# An arginine and its neighbours: a nanobody against a Lactobacillaceae transcription regulator

An arginine on a helix of the target met the starting nanobody in two ways, pairing its charge with acidic side chains while also lying against a methionine. The target was a transcription regulator from Lactobacillaceae, or possibly one domain of it. All structures and binding effects described here came from computation, not measurement.

Target sequence: MQIDHVSGQPYYAQLVEGVKQDVEHGILQVDDQLPSVREMARQHLLNPNTVSKAYKQLEAQQVIRTVPGKGTYVNAFNPTSVRTELQKRLQQIVSQAQQAGISFNEMRGWLDQMEGTTL

Starting nanobody: EVQLVESGGGVVQPGGSLRLSCAASGFTISNFDMSWYRQAAGIERELIASIEVDGSTAYVDSVKGRFTISRDNSENTMYLQMNSLRAEDTGLYYCAAMEQPDEPYDIDVTQYWGQGTLVTVSS

Predicted starting complex, target first:
Amino acid sequence: MQIDHVSGQPYYAQLVEGVKQDVEHGILQVDDQLPSVREMARQHLLNPNTVSKAYKQLEAQQVIRTVPGKGTYVNAFNPTSVRTELQKRLQQIVSQAQQAGISFNEMRGWLDQMEGTTL
Amino acid sequence: EVQLVESGGGVVQPGGSLRLSCAASGFTISNFDMSWYRQAAGIERELIASIEVDGSTAYVDSVKGRFTISRDNSENTMYLQMNSLRAEDTGLYYCAAMEQPDEPYDIDVTQYWGQGTLVTVSS
């Protein structure tokens, strides 16, 4: 993966997205070991704190895990975990919509529109 | 107790040279990865050069060939020699030290910063 130092996108976000894309595309496979924070920071010329932040976010998203004394590894892709995370985000959107007075019938209409245009 | 103090900043003309110093106290720099960062107005601080415990150096492309990072363990001081300075090199320059973790795969890091020294490149 590559980090774009001129794009204006935060480096930690690029690193998080880059790892996730490498996993999706099979470049990083389950149980593959990631470089240490120090090694990754050197490879990409990044502040180690930026890499640490990205690794913590990836760990919180269960994309990777850190095994003390061993290293940092790619987790198995888990469709149930993805479904749960998407359900949680949808619940937050529904809650905000309800606070704004938007009914479930209206939200169903949004989904119907999306179904008509989604590939 | 841990301190990093930068010095050597100033005003220079384009094409000029400056040597920055980073004096450390409260720790021995030979046991730390040392680095220089640059902050231009309105931009986040960015790494420009590093020197690892083993002496390996790295530079971003914008300074490669013009800047040289070095250290003198007997003086507990890191340096940045800046040659062929350009207007875009203007900014606040910080030294940083990263403590080697007890566990090499620990994702937490401890990093120390200096206060910064201002470099202005203008005609």

Numbering runs sequentially along each chain and follows no antibody scheme. The arginine was target Arg38, met by binder Asp33, Glu52 and Met98. Nearby, the binder's framework rested on target Leu45 and Asn47, while CDR3 spread over the target helix bearing Pro48, Asn49, Ser52 and Lys56 and reached Lys70 and Gly71. Each round was made from, and compared with, the best design so far, called the parent sequence.

## Round 1: p.Tyr105Gln

Against the target, the p.Tyr105Gln form was predicted to perform better than the parent sequence. In CDR3, the tyrosine had rested on target Ser36, Lys70 and Gly71. Glutamine lay against Val67, Pro68 and Gly71 and hydrogen-bonded to the Gly69 backbone, while binder Pro104 settled onto target Gly69 and Lys70. A slender amide probably suited this exposed backbone better than a ring. The swap was kept.

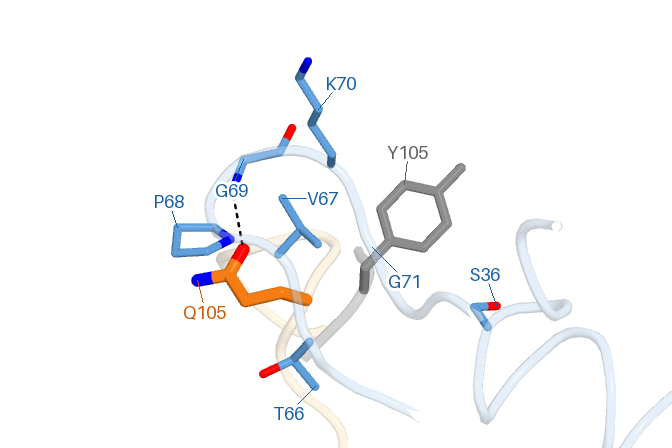
The p.Tyr105Gln swap beside target Ser36 and Thr66 to Gly71, with the old side chain gray, the new one orange and target residues blue. Only one of the repeated predictions is pictured each time, with dashes for its possible hydrogen bonds; the discussion ignores those that don't recur across predictions.

## Round 2: p.Thr57Ala + p.Gln105Asp

The modelled interaction between the target and the p.Thr57Ala + p.Gln105Asp variant suffered. Thr57 in CDR2 had no consistent partner, whereas Gln105 had bonded to target Gly69. Aspartate lacks glutamine's hydrogen-bond donor, which may have mattered, but the variant could not be placed reliably and neither swap was isolated. Both were dropped.

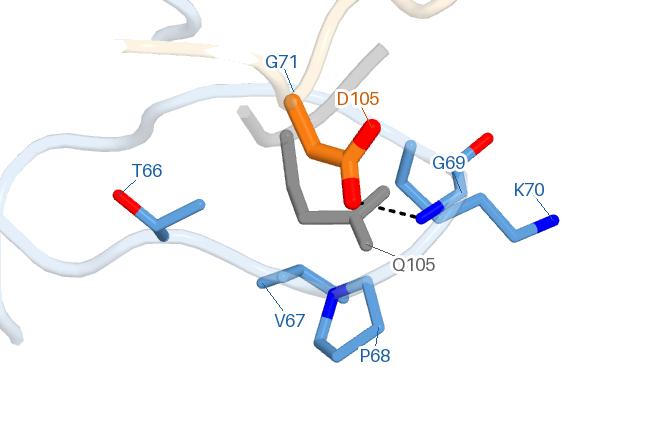
The p.Gln105Asp swap beside target Thr66 to Gly71.

## Round 3: p.Val109Asn

As a variant of the parent sequence, p.Val109Asn was predicted to be a far weaker binder. This CDR3 valine had nestled against target Pro48, Asn49 and Ser52. No trustworthy arrangement emerged for asparagine, whose polar amide was plausibly costly to bury where a compact hydrocarbon had fitted. Valine stayed.

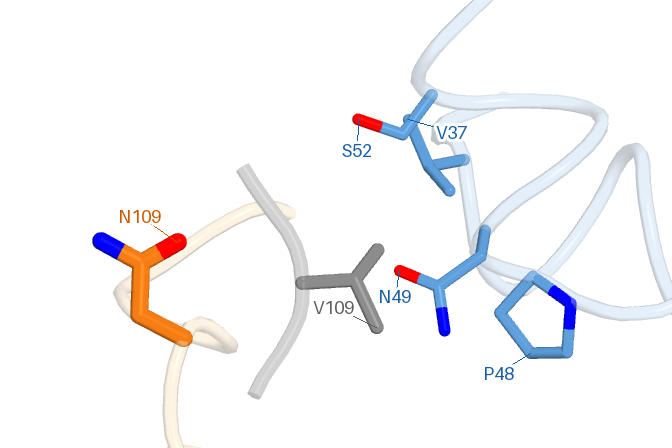
The p.Val109Asn variant laid onto the earlier design's pose, with target Val37, Pro48, Asn49 and Ser52.

## Round 4: p.Ala58Lys + p.Val109Gly

The computed outcome of p.Ala58Lys + p.Val109Gly was a greatly destabilized complex. Ala58 in CDR2 had only grazed target Leu45, and the variant's binding geometry was uncertain. Glycine removed the side chain that had covered target Pro48 and Asn49, a likely cause given the previous round, although the lysine may have contributed. Neither swap was kept.

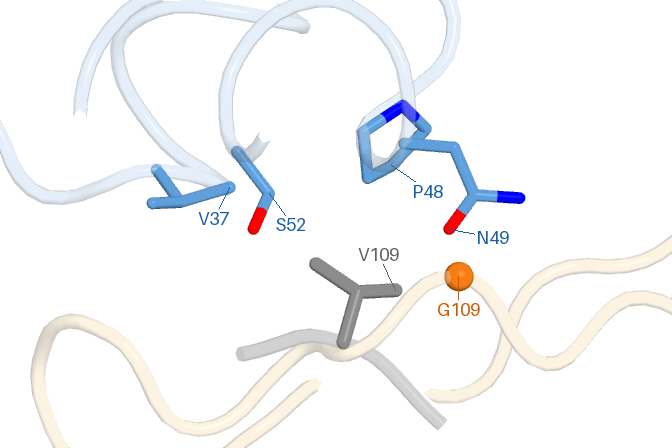
The p.Val109Gly swap with target Val37, Pro48, Asn49 and Ser52.

## Round 5: p.Thr57Arg

Carrying p.Thr57Arg, the binder was essentially unchanged in predicted binding. Neither threonine nor arginine made lasting contact with the target, so this CDR2 position apparently had room for a long, charged side chain but no use for it. The parent sequence retained threonine.

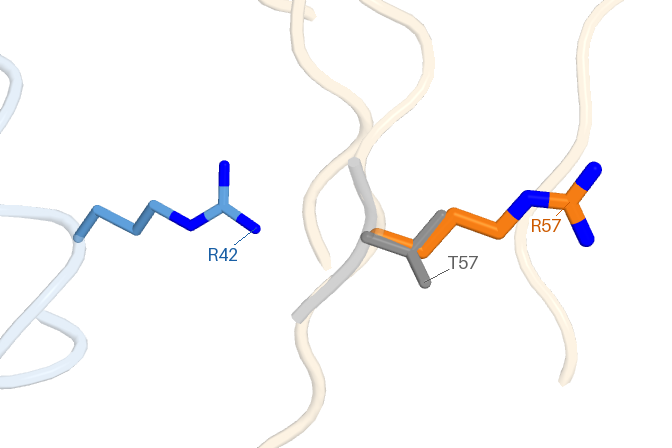
The p.Thr57Arg swap with target Arg42.

## Round 6: p.Gln105Asn

In terms of predicted binding, p.Gln105Asn made the binder inferior to the parent sequence. Asparagine kept the amide but was a methylene shorter than the glutamine that had fitted target Val67, Pro68, Gly69 and Gly71. Length or flexibility may have mattered, though the model was too uncertain to show how. Glutamine remained.

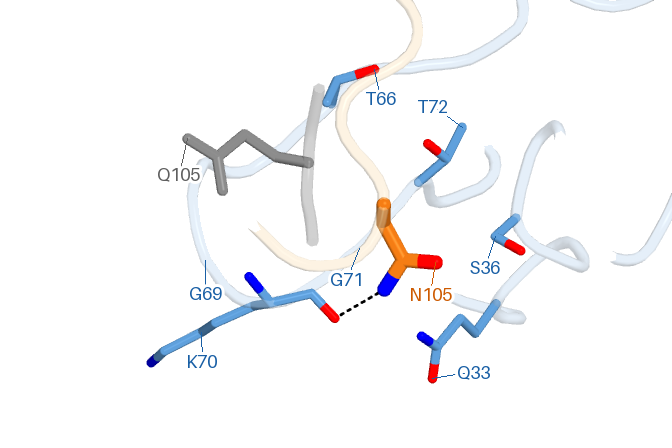
The p.Gln105Asn swap with target Gln33, Ser36, Thr66 and Gly69 to Thr72.

## Round 7: p.Ile107Leu

The p.Ile107Leu form performed better than the parent sequence in the predictions. Like isoleucine, leucine at this CDR3 position sat against target Tyr55, Lys56 and Thr66 and bonded through its backbone to Ser52. It lost touch with target Val37, and binder Val109 came away from target Ser52. These contacts did not explain the gain, although moving the branch point outward may have eased the fit. Leucine was carried forward.

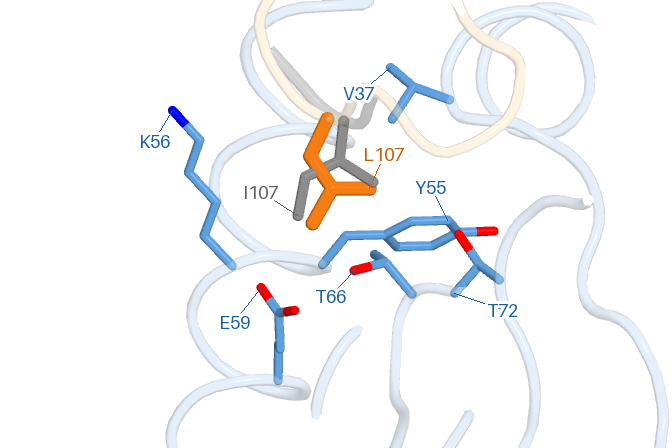
The p.Ile107Leu swap among target Val37, Tyr55, Lys56, Glu59, Thr66 and Thr72.

## Round 8: p.Glu103Asp

The computed interaction with the p.Glu103Asp variant suffered badly. The CDR3 glutamate had merely brushed target Gly69, and aspartate gained a hydrogen bond to its backbone. However, binder Pro104 left target Gly69 and Lys70, and binder Gln100 stopped leaning on target Arg38. These losses may have outweighed both the new bond and a fresh contact between binder Gln105 and target Lys70. The swap was set aside.

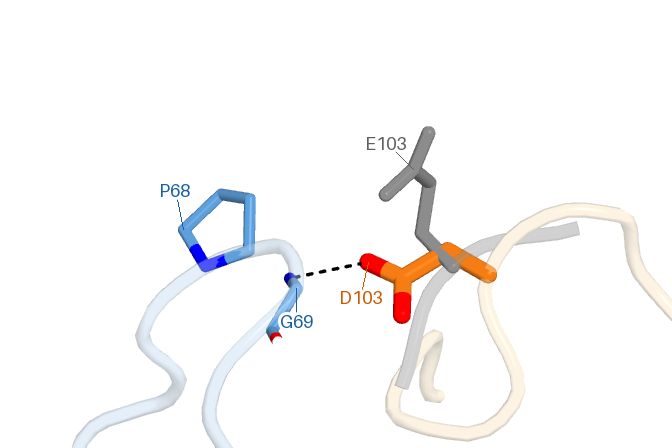
The p.Glu103Asp swap beside target Pro68 and Gly69.

## Round 9: p.Asp108Tyr

The p.Asp108Tyr variant was expected to be a much weaker binder than the parent sequence. Asp108 in CDR3 had formed a salt bridge with target Lys56, whereas tyrosine simply lay against it. A hydrogen bond from the binder's Thr57 backbone to target Arg42 also disappeared. A neutral ring was apparently a poor substitute for a complementary charge, and aspartate stayed.

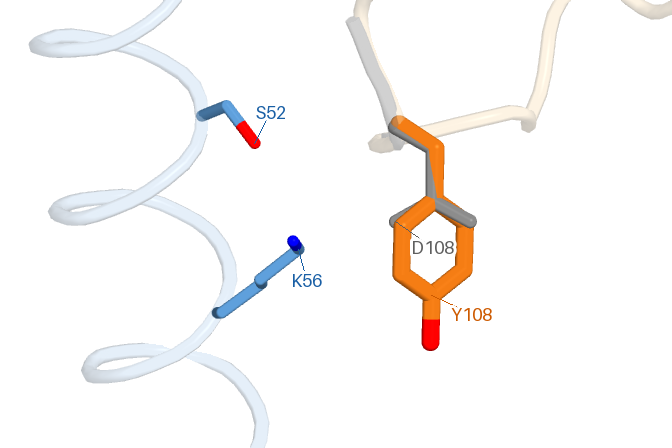
The p.Asp108Tyr swap with target Ser52 and Lys56.

## Round 10: p.Gln111Asp

The predicted outcome of p.Gln111Asp was a less stable complex. Near the end of CDR3, glutamine had hydrogen-bonded to target Asn47 and Asn49. Aspartate held only Asn49, and binder Thr57 lost its backbone bond to target Arg42. The shorter side chain, able only to accept hydrogen bonds, seemed unable to span the asparagines. It was not adopted.

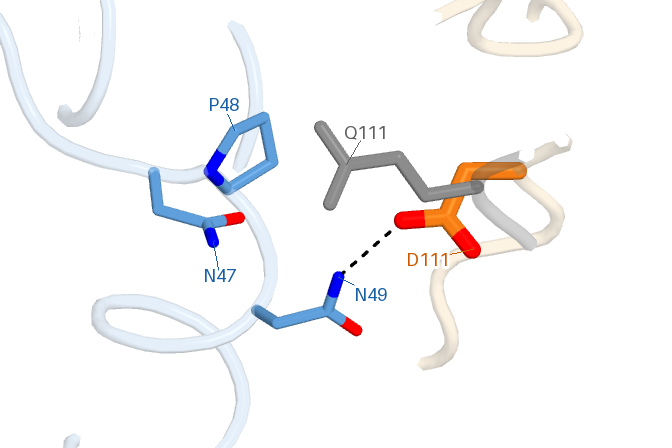
The p.Gln111Asp swap with target Asn47, Pro48 and Asn49.

## Round 11: p.Gln111Phe

Carrying p.Gln111Phe, the binder was severely impaired in modelled binding. The ring covered target Asn47, Pro48 and Asn49 but replaced none of glutamine's hydrogen bonds, and binder Thr57 again parted from target Arg42. Covering polar groups without satisfying them would explain why this fared worse than aspartate. Glutamine was retained.

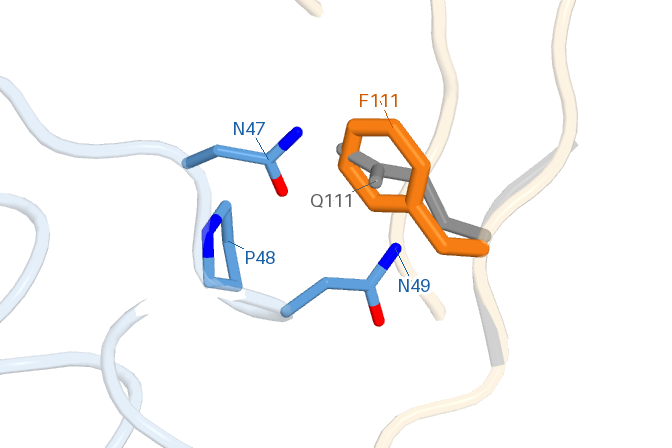
The p.Gln111Phe swap with target Asn47, Pro48 and Asn49.

## Round 12: p.Pro104Asn

By prediction, p.Pro104Asn made the binder far inferior to the parent sequence. Proline had lain on target Gly69 and Lys70, and the variant found no dependable placement. Because proline restricts its own backbone, it may have shaped CDR3 as well as supplying a contact surface. The swap was discarded.

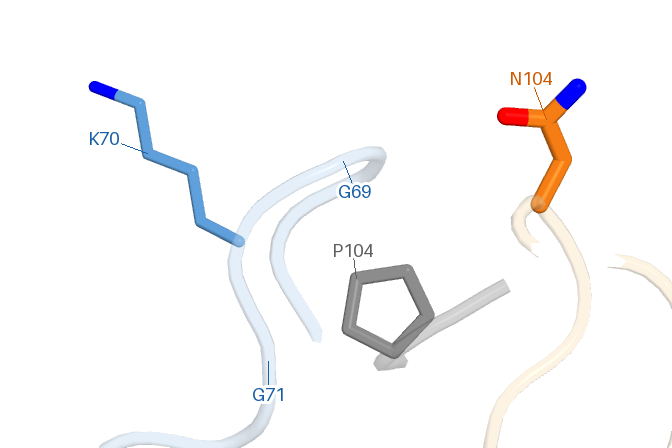
The p.Pro104Asn variant laid onto the earlier design's pose, with target Gly69, Lys70 and Gly71.

## Round 13: p.Asp106Tyr + p.Asp108Gln

Against the target, the p.Asp106Tyr + p.Asp108Gln form was computed to perform far worse than the parent sequence. In CDR3, Asp106 had skimmed target Val37 and Asp108 had paired with target Lys56. The new contacts could not be established. Losing the charge at 108 was a plausible cause, as in round 9, but the bulk at 106 could not be excluded. Both swaps were dropped.

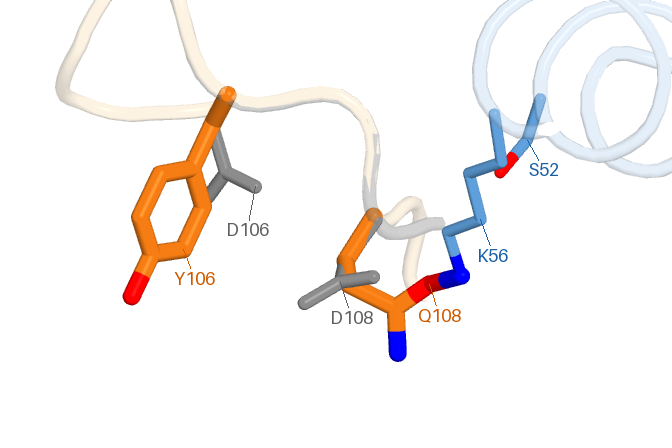
The p.Asp106Tyr + p.Asp108Gln swaps with target Ser52 and Lys56.

## Round 14: p.Glu52Phe

The predicted interaction between the target and the p.Glu52Phe variant benefited. This CDR2 swap gave up salt bridges to target Arg38 and Arg42, with the ring still resting against Arg42. That arginine lost its bond to the binder's Thr57 backbone but gained a salt bridge with binder Asp54 and a hydrogen bond with binder Ser56. Binder Ala58 also closed onto target Leu45. The ring probably offered arginine a broad surface while its neighbours took over the polar work. Phenylalanine joined the parent sequence.

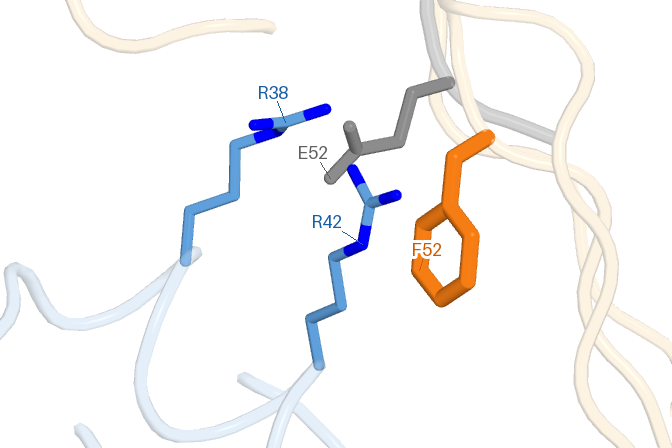
The p.Glu52Phe swap with target Arg38 and Arg42.

## Round 15: p.Gln100Glu + p.Gln105Asn

As a variant of the parent sequence, p.Gln100Glu + p.Gln105Asn was modelled as a weaker binder. Gln100 in CDR3 had lain against target Arg38 and hydrogen-bonded to it, whereas glutamate made no stable contact despite its complementary charge. Asn105 preserved glutamine's contacts, including the bond to target Gly69. The contacts thus pointed to position 100, but asparagine alone had been unfavorable in round 6, so either could have contributed. Neither was kept.

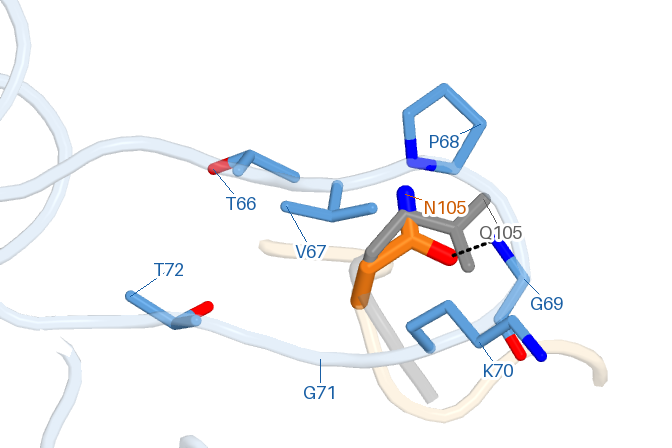
The p.Gln105Asn swap beside target Thr66 to Thr72.

## Round 16: p.Pro104Asn

On the parent sequence now carrying Phe52, p.Pro104Asn was predicted to destabilize the complex. Asparagine touched target Ser36 in place of Gly69 and Lys70, and binder Gln105 withdrew from target Thr66, Val67 and Gly71. This supported the inference that proline positioned its neighbour. Proline stayed.

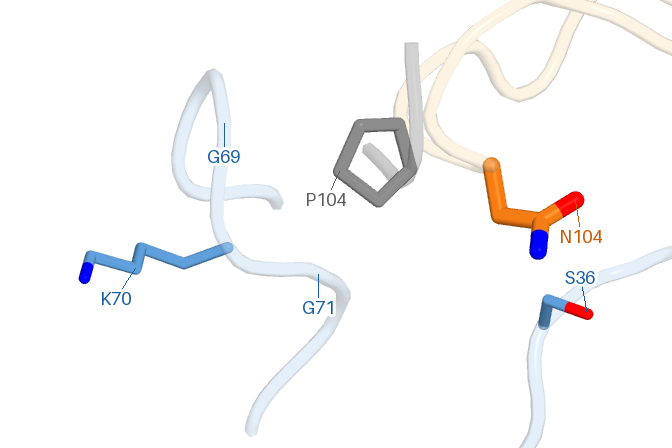
The p.Pro104Asn swap with target Ser36, Gly69, Lys70 and Gly71.

## Round 17: p.Asp33Trp + p.Gln105Leu

Carrying p.Asp33Trp + p.Gln105Leu, the binder was greatly impaired in computed binding. In CDR1, tryptophan exchanged the salt bridge to target Arg38 for packing against Arg38, Ala41, Arg42 and Pro48. Leucine left the target's Gly69 loop for Val37 and Ser52. Binder Met98 lost target Arg38, and binder Pro104 lost target Gly69 and Lys70. Nonpolar contact apparently failed to repay the lost polar bonds, though the two effects could not be separated. Both swaps were rejected.

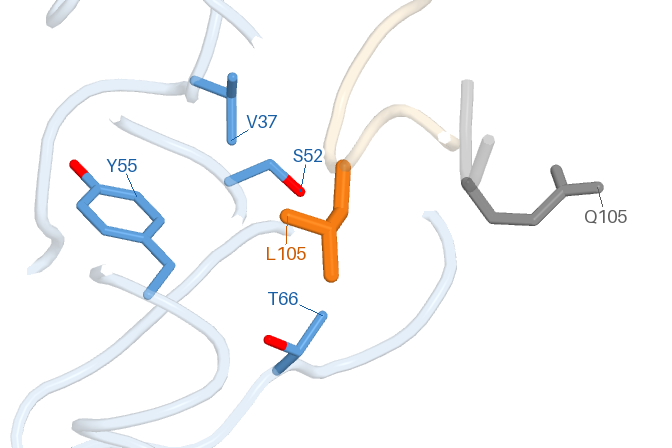
The p.Gln105Leu swap, with the old binder laid onto the new pose, among target Val37, Ser52, Tyr55 and Thr66.

## Round 18: p.Glu103Asp + p.Asp106Ser

In terms of predicted binding, p.Glu103Asp + p.Asp106Ser made the binder superior to the parent sequence. Asp103 turned a glancing contact with target Gly69 into a bond to its backbone, while Ser106, like aspartate, hardly reached target Val37. Binder Gln105 gained target Lys70, but binder Ala58, Gln100 and Pro104 lost their packing against target Leu45, Arg38 and Gly69, respectively.

Since p.Glu103Asp alone had made the same bond and fared far worse, context seemed decisive. Serine may have eased repulsion within an acidic loop, or Phe52 may have altered the setting, but the contacts did not settle this. Both swaps were kept.

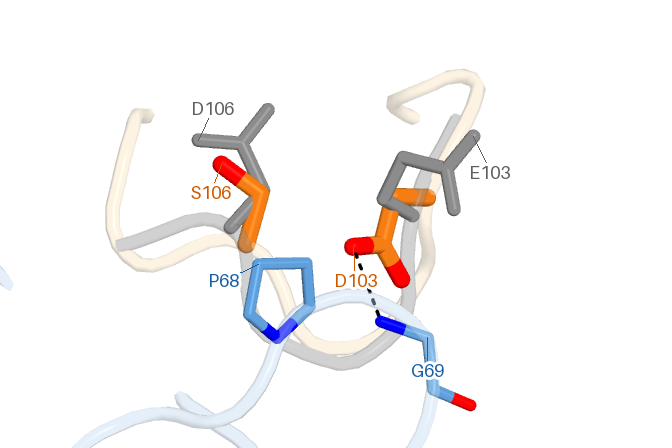
The p.Glu103Asp + p.Asp106Ser swaps with target Pro68 and Gly69.

## The resulting design

The best design carried p.Glu52Phe + p.Glu103Asp + p.Tyr105Gln + p.Asp106Ser + p.Ile107Leu. It was predicted to bind far better than the start, and its interface was modelled with confidence.

Final sequence: EVQLVESGGGVVQPGGSLRLSCAASGFTISNFDMSWYRQAAGIERELIASIFVDGSTAYVDSVKGRFTISRDNSENTMYLQMNSLRAEDTGLYYCAAMEQPDDPQSLDVTQYWGQGTLVTVSS

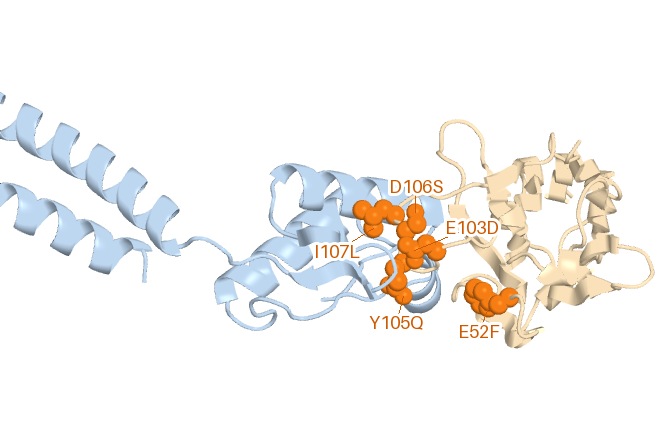
The whole final complex, with the target pale blue, the binder pale orange and side chains that differ from the start as orange spheres.

## What this target wanted from a binder

Along the target's Asn47 to Lys56 stretch, the predictions favored alternating nonpolar and polar side chains in CDR3: leucine at 107 against Tyr55, an acid at 108 for Lys56, a compact valine at 109 over Pro48, and glutamine at 111 to bond with Asn47 and Asn49. At the target's Gly69 loop they favored a rigid proline at binder position 104 followed by glutamine at 105. Binder Asp103 was favored only in the company of Ser106 and Phe52.

Target Arg38 ended up held by binder Asp33, Met98 and Gln100, none of which was varied alone. For target Arg42, the predictions preferred an aromatic ring at binder position 52, with Asp54 and Ser56 as polar partners. Framework Tyr37, Leu47 and Val60 covered target Leu45 to Asn47 but went untested, while binder position 57 tolerated arginine without benefit.

The predictions weighed against neutralizing binder position 108, making 109 polar or empty, replacing Pro104 with asparagine, and trading the glutamines at 105 and 111 for shorter or nonpolar side chains. Rings that displaced polar bonds were disfavored except at 52, where neighbouring residues supplied new ones.